# Editing a nanobody against a Streptomyces STAS domain protein

Our target was a STAS domain-containing protein from Streptomyces.

Here is the target sequence: MSEDPEVLTTVTGEVRVVRVAGEFDFDTAERLVRAFDPREGGGATATVLDLSQVRFADSAFLHALLQARARHLEAGVPLVLAQPAACVVRLLEVTGTTGSFTLAGTVTAAVSAARGVSSDGPTEG

And here is the starting nanobody: QLQLVESGGGLVQAGGSMRLSCAASRNIGDLILGWHRQAPGKQRELVAKIGDKSPYYADSVKGRFTISRDNTKNTVYLQMNSLKVEDTAVYYCAAWDFGINRTYWGQGTQVTVSS

Structure prediction before any mutation:
């Protein structure tokens, strides 16, 4: 029997980090949608989802991620997925949705990306 | 890729108004758009950003500046009212795309507020 899913939220330098652990099914998907909602961030200007401890991810989990993306676009809040567990990576790949998200290999890299990384000046192309 | 071109900057008297425009080279409907500024000797700071609906403003400009977007023209605007000398800076248009790990920046437009 799987343990209850866990959600932990912290704020690091205006970035909200939401860490999700465990297994999520249809009955718990609403908790993810709420936890991921950018309005839950207080004054945070960006969100990082730490998905490193996700043990099971199905279509309900993907729905929560896609709703999070849509709500973040509505609110003008960047969203980055950090350290997605293999099951999450596979879910995104088989559904063809990997390109809809910014992925980062560490929480530190994700926080930097979520801030819109202070790339200096107008030389970006 | 995405190119952003700012226009509308220049010299303005304190208390005056100015509108900046930023034209994008492609559809902006799925982007988060914003304006940043960099005053001499200071770090670049977020001024305003806007997603699909709700805008966000830095405290220093809240109530004086308004960001808006026109997706049919692929353009984002910054209306600046009640300008202060402290608003003097180079203003940069920026865009964030959820699927690409980078921010796109324009070349910047100078805004100078004289007393």
């Amino acid at each position: 029997m799987s343990e209850d899913p866990e959600v932990l939220t912290t704020v690091t330098g205006e970035v909200r980090v939401v860490r999700v652990a465990g297994e999520f099914d249809f009955d718990t998907a609403e908790r993810l949608v709420r936890a991921f909602d950018p309005r839950e961030g207080g004054g945070a200007t960006a969100t990082v989802l730490d998905l490193s401890q996700v043990r099971f991810a199905d279509s309900a989990f993907l729905h929560a991620l896609l709703q999070a993306r849509a709500r973040h676009l509505e609110a003008g809040v960047p969203l980055v997925l950090a350290q997605p567990a293999a099951c999450v990576v596979r879910l995104l790949e088989v559904t063809g949705t990997t390109g809809s998200f910014t992925l980062a290999g560490t929480v530190t890299a994700a926080v930097s990306a979520a801030r819109g990384v202070s790339s200096d000046g107008p030389t970006e192309g | 890729q995405l190119q952003l071109v700012e226009s509308g900057g220049g010299l303005v008297q304190a208390g005056g108004s100015m509108r900046l425009s930023c034209a994008a080279s492609r559809n902006i409907g799925d982007l988060i758009l914003g304006w940043h500024r960099q005053a001499p000797g200071k770090q670049r700071e977020l001024v305003a950003k806007i997603g699909d609906k709700s805008p966000y403003y830095a405290d220093s400009v809240k109530g004086r500046f308004t960001i808006s977007r026109d997706n049919t023209k692929n353009t984002v605007y910054l209306q600046m009212n009640s300008l202060k000398v402290e608003d003097t800076a180079v203003y940069y248009c920026a865009a964030w795309d959820f699927g690409i790990n980078r921010t796109y920046w324009g070349q910047g437009t100078q805004v100078t507020v004289s007393s």

Nobody measured binding here; every structure and outcome came from a predictive model.

## Round 1: I32F

The model suggested that I32F left affinity for the target lower than before. Ile32, in CDR1 of the sequentially numbered nanobody, had rested against the target's loop at Gly76, Val77 and Pro78. With phenylalanine there, the complex could not be placed reliably, so we can only infer that the larger, flat ring fitted this loop poorly. The starting design remained the parent sequence.

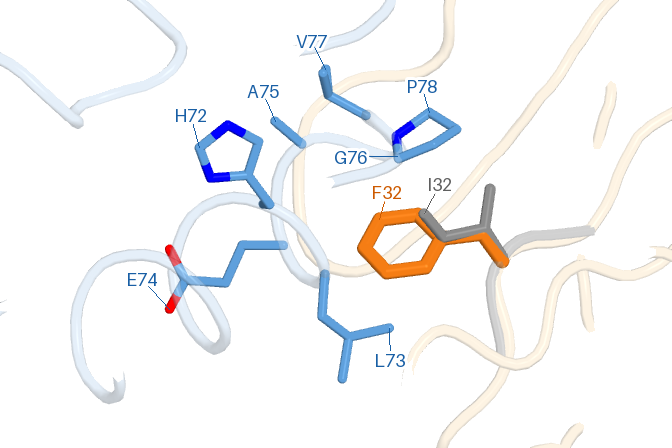
I32F laid onto the earlier design's pose, with the old side chain in gray, the new one in orange and target residues, including Gly76, Val77 and Pro78, in blue. These views use one predicted model apiece and draw its polar contacts as dashes; the text goes by what most predictions agree on, which may be fewer bonds.

## Round 2: I100P

For I100P, the result was a large gain in predicted binding over the parent sequence. Ile100, in CDR3, had only grazed target Thr102, whereas proline settled against target Gly99. Binder Gly99 gained a backbone hydrogen bond to target Thr102, and binder His36 and Trp96 reached target Val117, although binder Asn101 and Thr103 lost contacts. Proline restricts the backbone, so it may have held CDR3 in a shape that suited the target. The edit was carried forward.

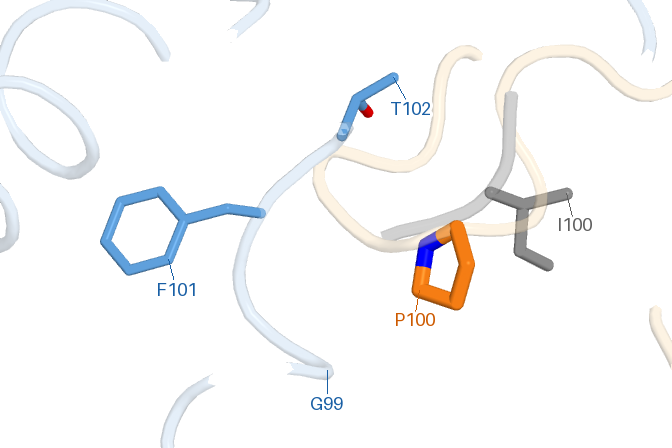
I100P beside target Gly99, Phe101 and Thr102.

## Round 3: F98Y

Applied to the parent sequence, F98Y strongly disfavored binding in the model. Phe98, in CDR3, had nestled among target Arg69, His72, Leu73 and Leu79. Tyrosine kept those neighbors and added hydrogen bonds to the backbone of target His72, Leu73 and Val77, but binder Pro100 and Arg102 lost packing contacts. Perhaps burying the hydroxyl, and adjusting the loop around it, cost more than the new bonds repaid. Phe98 stayed.

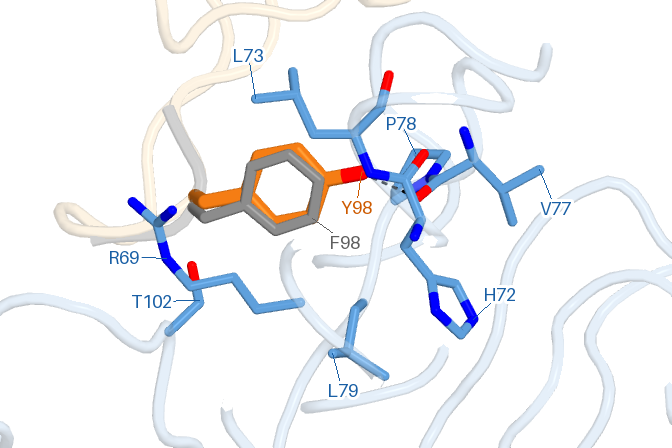
F98Y among target Arg69, His72, Leu73, Val77 and Leu79.

## Round 4: G99R

G99R was worth a look, because it sharply impaired predicted binding. The binder's Gly99, in CDR3, had made a backbone hydrogen bond to target Thr102. The arginine variant gave no trustworthy arrangement from which to read new contacts. Glycine takes little room and allows unusual backbone angles, and either property could have mattered here. The edit was dropped.

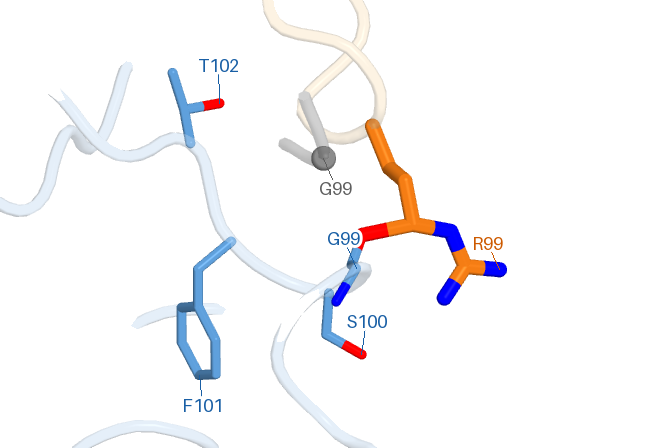
G99R near target Gly99, Ser100, Phe101 and Thr102.

## Round 5: D52L

The D52L variant showed improved binding in the prediction. Asp52, in CDR2, had lain against target Leu73 and Glu74, with a hydrogen bond between its backbone and that of Leu73. Leucine still packed against Leu73 and made backbone bonds to both, while binder His36 lost its bond to target Val117. A plausible reading is that the edit removed a negative charge beside Glu74 and gave Leu73 a nonpolar partner. Leu52 joined Pro100 in the parent sequence.

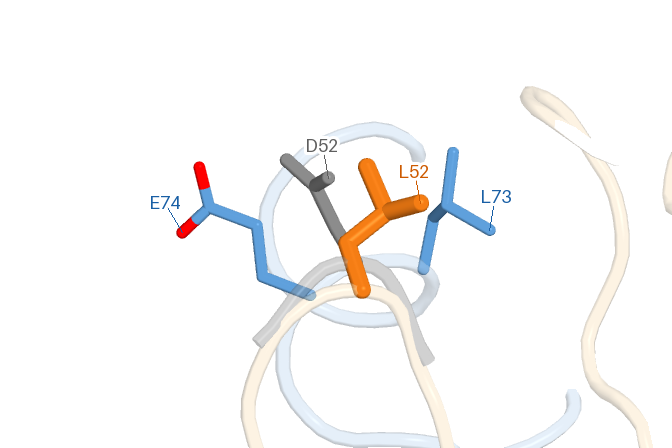
D52L beside target Leu73 and Glu74.

## Round 6: L31N

Next came L31N, and its computed effect on binding was neutral. Leu31, in CDR1, had just brushed target Leu73, and asparagine did the same. With so little contact, the choice between a nonpolar side chain and a polar one of similar size apparently mattered little. The parent sequence kept Leu31.

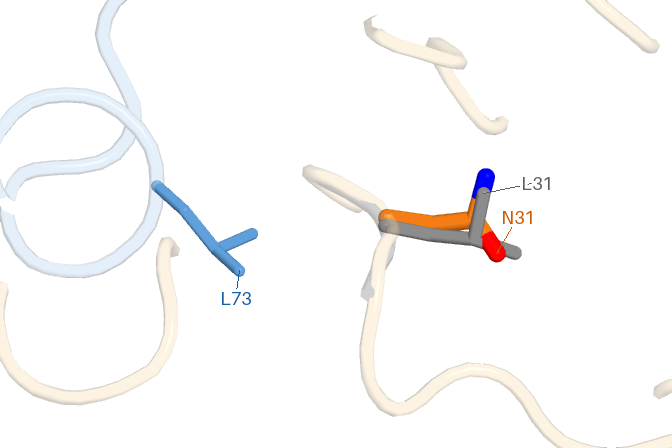
L31N near target Leu73.

## Round 7: T103A

The model suggested that T103A left affinity where it was. Thr103, near the end of CDR3, had leaned on target Val117 and Ser118. The smaller alanine only skimmed Val117, while binder Ile32 picked up a contact with target Leu73. Threonine's packing therefore seemed dispensable, but with no gain the edit was not retained.

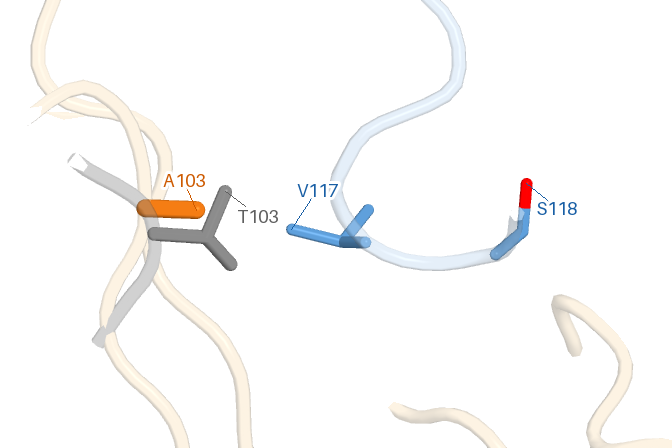
T103A beside target Val117 and Ser118.

## Round 8: I32L/W96Y

For the I32L/W96Y pair, predicted binding fell far below that of the parent sequence. Ile32 in CDR1 had covered target Gly76, Val77 and Pro78, and Trp96 in CDR3 had met target Pro78, Val80, Thr102 and Ala113. The model could not settle on a placement for the variant. A shifted branch and a smaller ring may have spoiled the fit around Pro78, though we cannot divide the blame between them. Neither edit was kept.

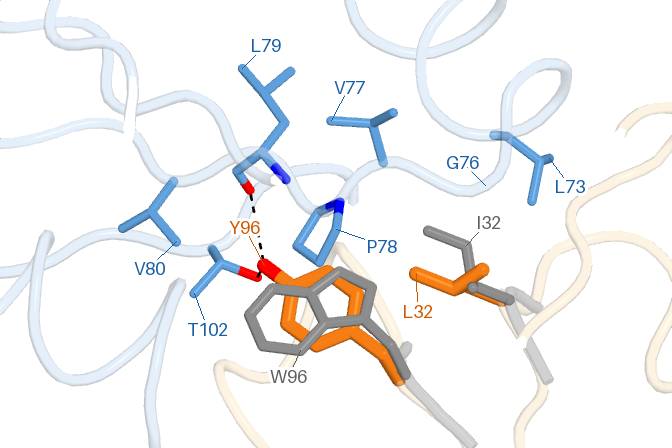
I32L/W96Y with target Gly76, Val77, Pro78, Val80 and Thr102.

## Round 9: T103I

Applied to the parent sequence, T103I was predicted to be neutral for binding. Isoleucine gave up threonine's packing against target Val117 and Ser118 for glancing contact with target Gly116 and Glu124. Binder His36 also came away from Val117. Like alanine, this substitution suggested that the threonine hydroxyl was not essential. The parent sequence was unchanged.

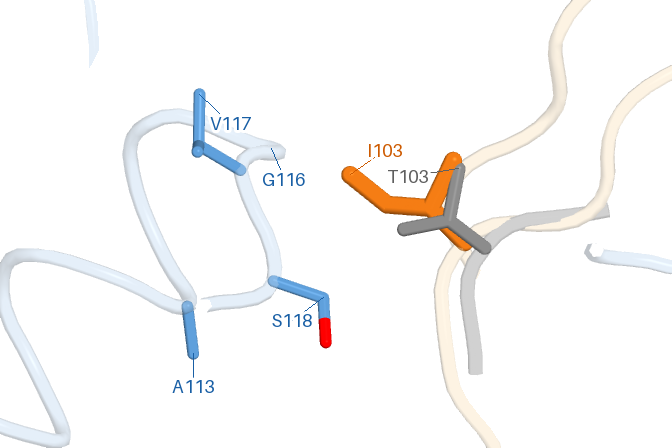
T103I near target Ala113, Gly116, Val117 and Ser118.

## Round 10: D97L

D97L deserved a look, because it impaired modelled binding. Aspartate and leucine alike hardly reached target Thr102 from this CDR3 position, so direct contact did not explain the loss. Elsewhere, however, binder Asp30 lost its salt bridge to target Arg69, and binder Trp96 lost contact with target Val80 and Ala113. Asp97 may have helped arrange the loops that presented those residues, and it stayed.

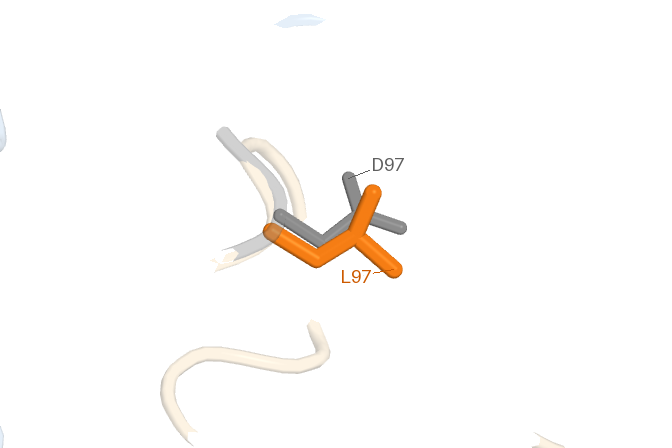
D97L, with no target residue close enough to be drawn.

## Round 11: G99R

The G99R variant, now made with Leu52 present, showed greatly reduced predicted binding. Binder Gly99 had lightly touched the target from Gly99 through Thr102. This time arginine could be placed, and it made a backbone hydrogen bond to Thr102. Binder Trp96 traded packing against target Ala113 for a bond to its backbone and a contact with target Leu79, and binder His36 lost target Val117. Those mixed changes did not clearly explain so large a loss. Glycine stayed.

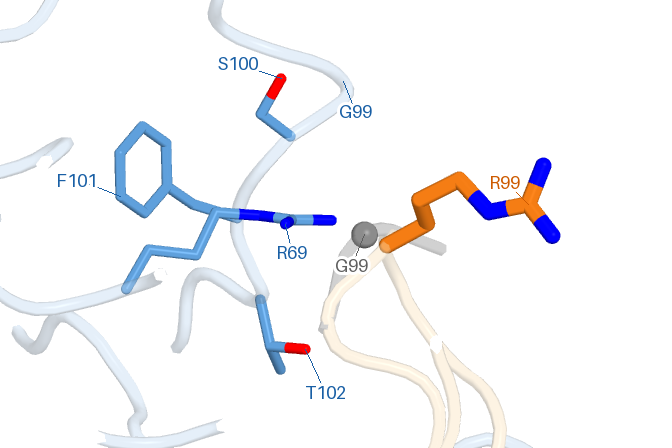
G99R with target Arg69, Gly99, Ser100, Phe101 and Thr102.

## Round 12: P100H

Then came P100H, and its computed effect on binding was unfavorable. Pro100 had only a faint contact with target Gly99 in this parent sequence. Histidine made a backbone hydrogen bond to target Thr102, and binder Trp96 exchanged target Ala113 for Leu79. Since proline outranked both isoleucine and histidine while touching so little, its value probably lay in shaping the loop. Pro100 was retained.

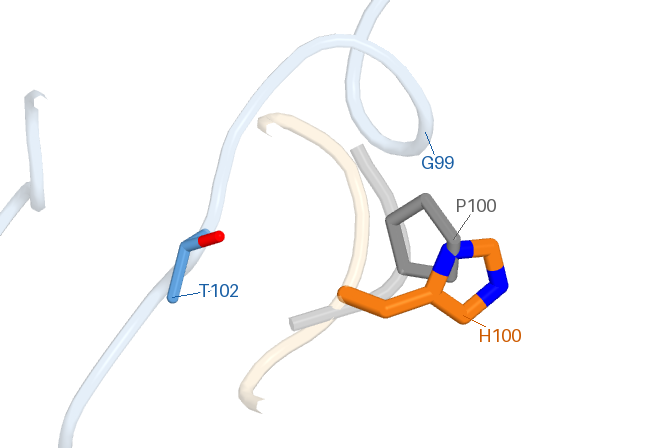
P100H beside target Gly99 and Thr102.

## Round 13: D30Y/F98T

The model suggested that D30Y/F98T left affinity far lower than before. Asp30, in CDR1, had formed a salt bridge with target Arg69, while binder Phe98 had filled the space among target Arg69, His72, Leu73 and Leu79. No dependable complex emerged for the variant. It lacked both the charge at position 30 and the ring at 98, and either loss or both could have been responsible. Both edits were dropped.

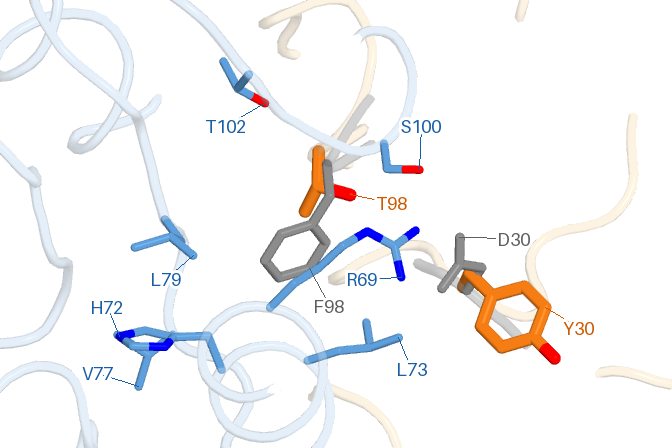
D30Y/F98T with target Arg69, His72, Leu73, Leu79 and Thr102.

## Round 14: G99F

For G99F, the result was a loss of predicted binding relative to the parent sequence. Phenylalanine packed against target Gly99, which glycine had merely brushed, and new contacts appeared with target Val117, Ser118 and Asp120. But binder Trp96 lost target Ala113, and binder Phe98 lost target Leu79. Taken with arginine, this suggested that bulk at position 99 disturbed the neighboring aromatic residues. The edit was not kept.

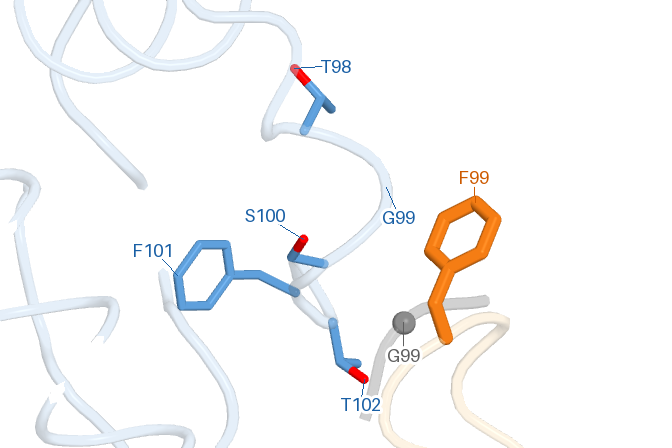
G99F along target Thr98, Gly99, Ser100, Phe101 and Thr102.

## Round 15: S54T/T103W

Applied to the parent sequence, S54T/T103W favored binding in the model. In CDR2, Thr54 kept serine's contact with target Ala75 but lost the backbone hydrogen bond to target Glu74. In CDR3, Trp103 left target Val117 and Ser118 to lie against target Pro78 and Gly116, hydrogen bonding to the backbone of target Ala113 and Ala114. Binder Ile32, Phe98 and Arg102 also gained contacts.

Tryptophan offers a broad nonpolar face and a hydrogen bond donor, which would suit such a site, but neither edit was tested alone. Both were carried forward.

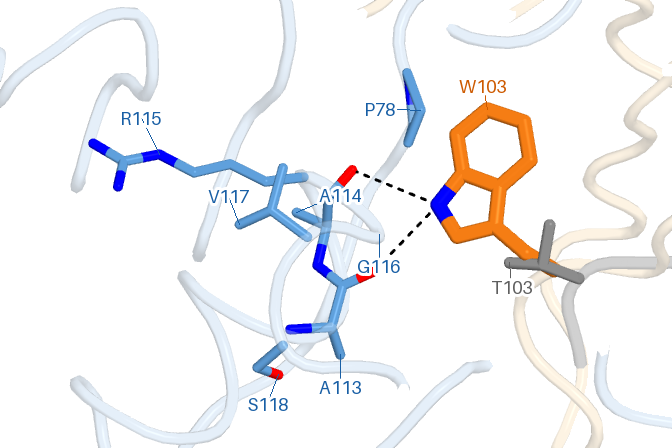
T103W with target Pro78, Ala113, Ala114, Gly116, Val117 and Ser118.

## Round 16: N101Q

N101Q was worth a look, because it did not move predicted binding. Neither asparagine nor the longer glutamine made lasting contact with the target from this CDR3 position. Binder Trp96 gained a contact with target Ala114, to no evident benefit. The parent sequence kept Asn101.

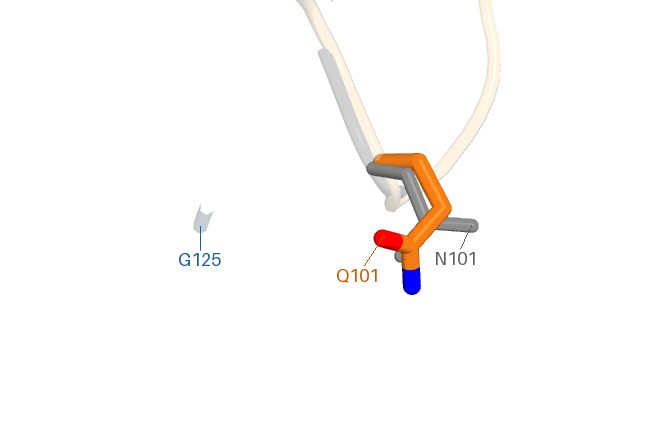
N101Q with target Gly125.

## Round 17: F98Y

The F98Y variant, made on the updated parent sequence, again showed greatly reduced binding in the prediction. Tyrosine kept the ring's packing partners and added bonds to the backbone of target His72, Leu73 and Val77. However, the backbone pairing with target Phe101 and Thr102 was lost, and binder Tyr56, Pro100 and Arg102 lost contacts. Twice, then, accommodating the hydroxyl seemed to unsettle CDR3. Phe98 stayed.

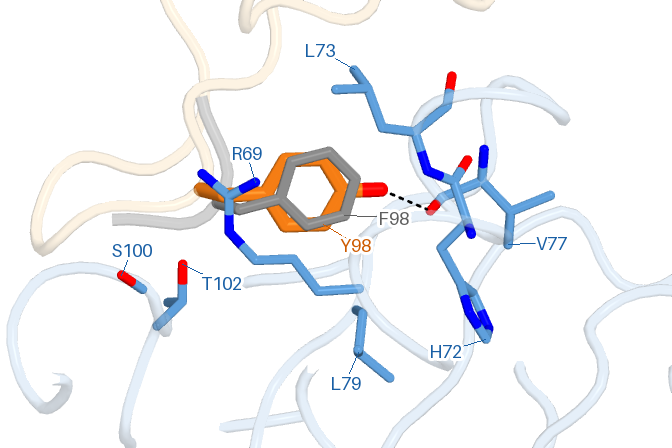
F98Y among target Arg69, His72, Leu73, Val77, Leu79 and Thr102.

## Round 18: T54I

Next was T54I, and its computed effect on binding was neutral. Thr54, in CDR2, had rested on target Ala75, whereas isoleucine only grazed target Glu74 and Ala75. Neither the hydroxyl nor that packing appeared to matter much, and the parent sequence kept Thr54.

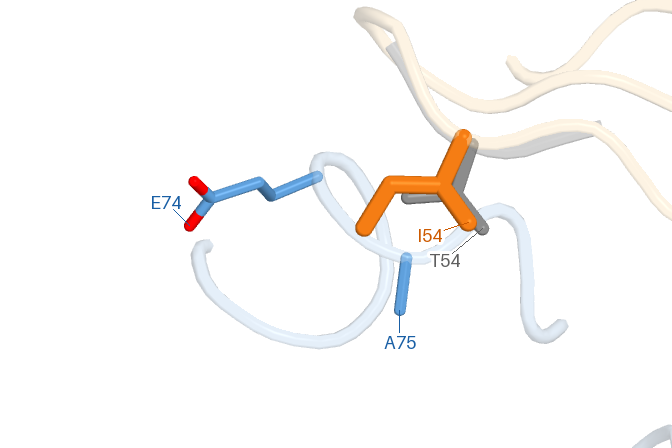
T54I beside target Glu74 and Ala75.

## D52L/S54T/I100P/T103W

The best design in the series carried D52L/S54T/I100P/T103W. It ranked far above the start in predicted binding, and its interface was modelled with confidence.

Here is its sequence: QLQLVESGGGLVQAGGSMRLSCAASRNIGDLILGWHRQAPGKQRELVAKIGLKTPYYADSVKGRFTISRDNTKNTVYLQMNSLKVEDTAVYYCAAWDFGPNRWYWGQGTQVTVSS

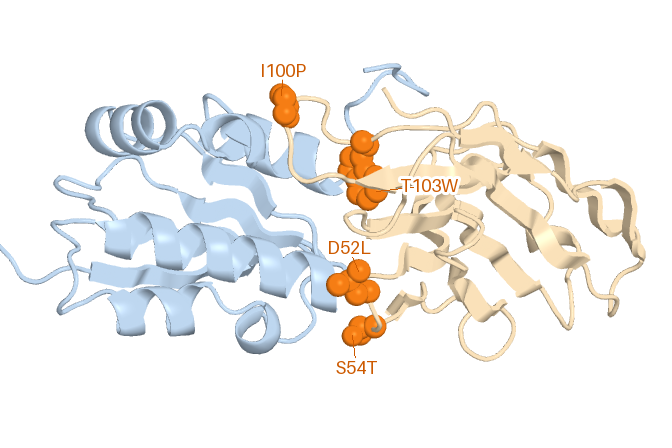
The whole final complex, with the target in pale blue, the binder in pale orange and the side chains that differ from the start as orange spheres.

So what did this target want from a binder? The predictions favored phenylalanine at binder position 98, set among target Arg69, His72, Leu73 and Leu79, with its backbone paired to target Phe101 and Thr102. Beside it, they favored glycine at 99 and proline at 100, probably for loop shape, and aspartate over leucine at 97. At 52, next to target Leu73 and Glu74, nonpolar leucine was preferred to aspartate.

The favored design also surrounded target Pro78 with binder Ile32, Trp96 and Trp103, the last introduced together with Thr54. Binder Asp30 paired with target Arg69, and binder Lys49 bonded to the backbone of target Thr45 and Gly76, though neither role was tested in isolation. Binder positions 31, 54 and 101 tolerated the single edits tried.

The predictions argued against phenylalanine at 32, tyrosine at 98, bulk at 99, histidine at 100, and the pairs I32L/W96Y and D30Y/F98T. Above all, they favored close nonpolar packing and an undisturbed CDR3 over extra hydrogen bonds made at the expense of that fit.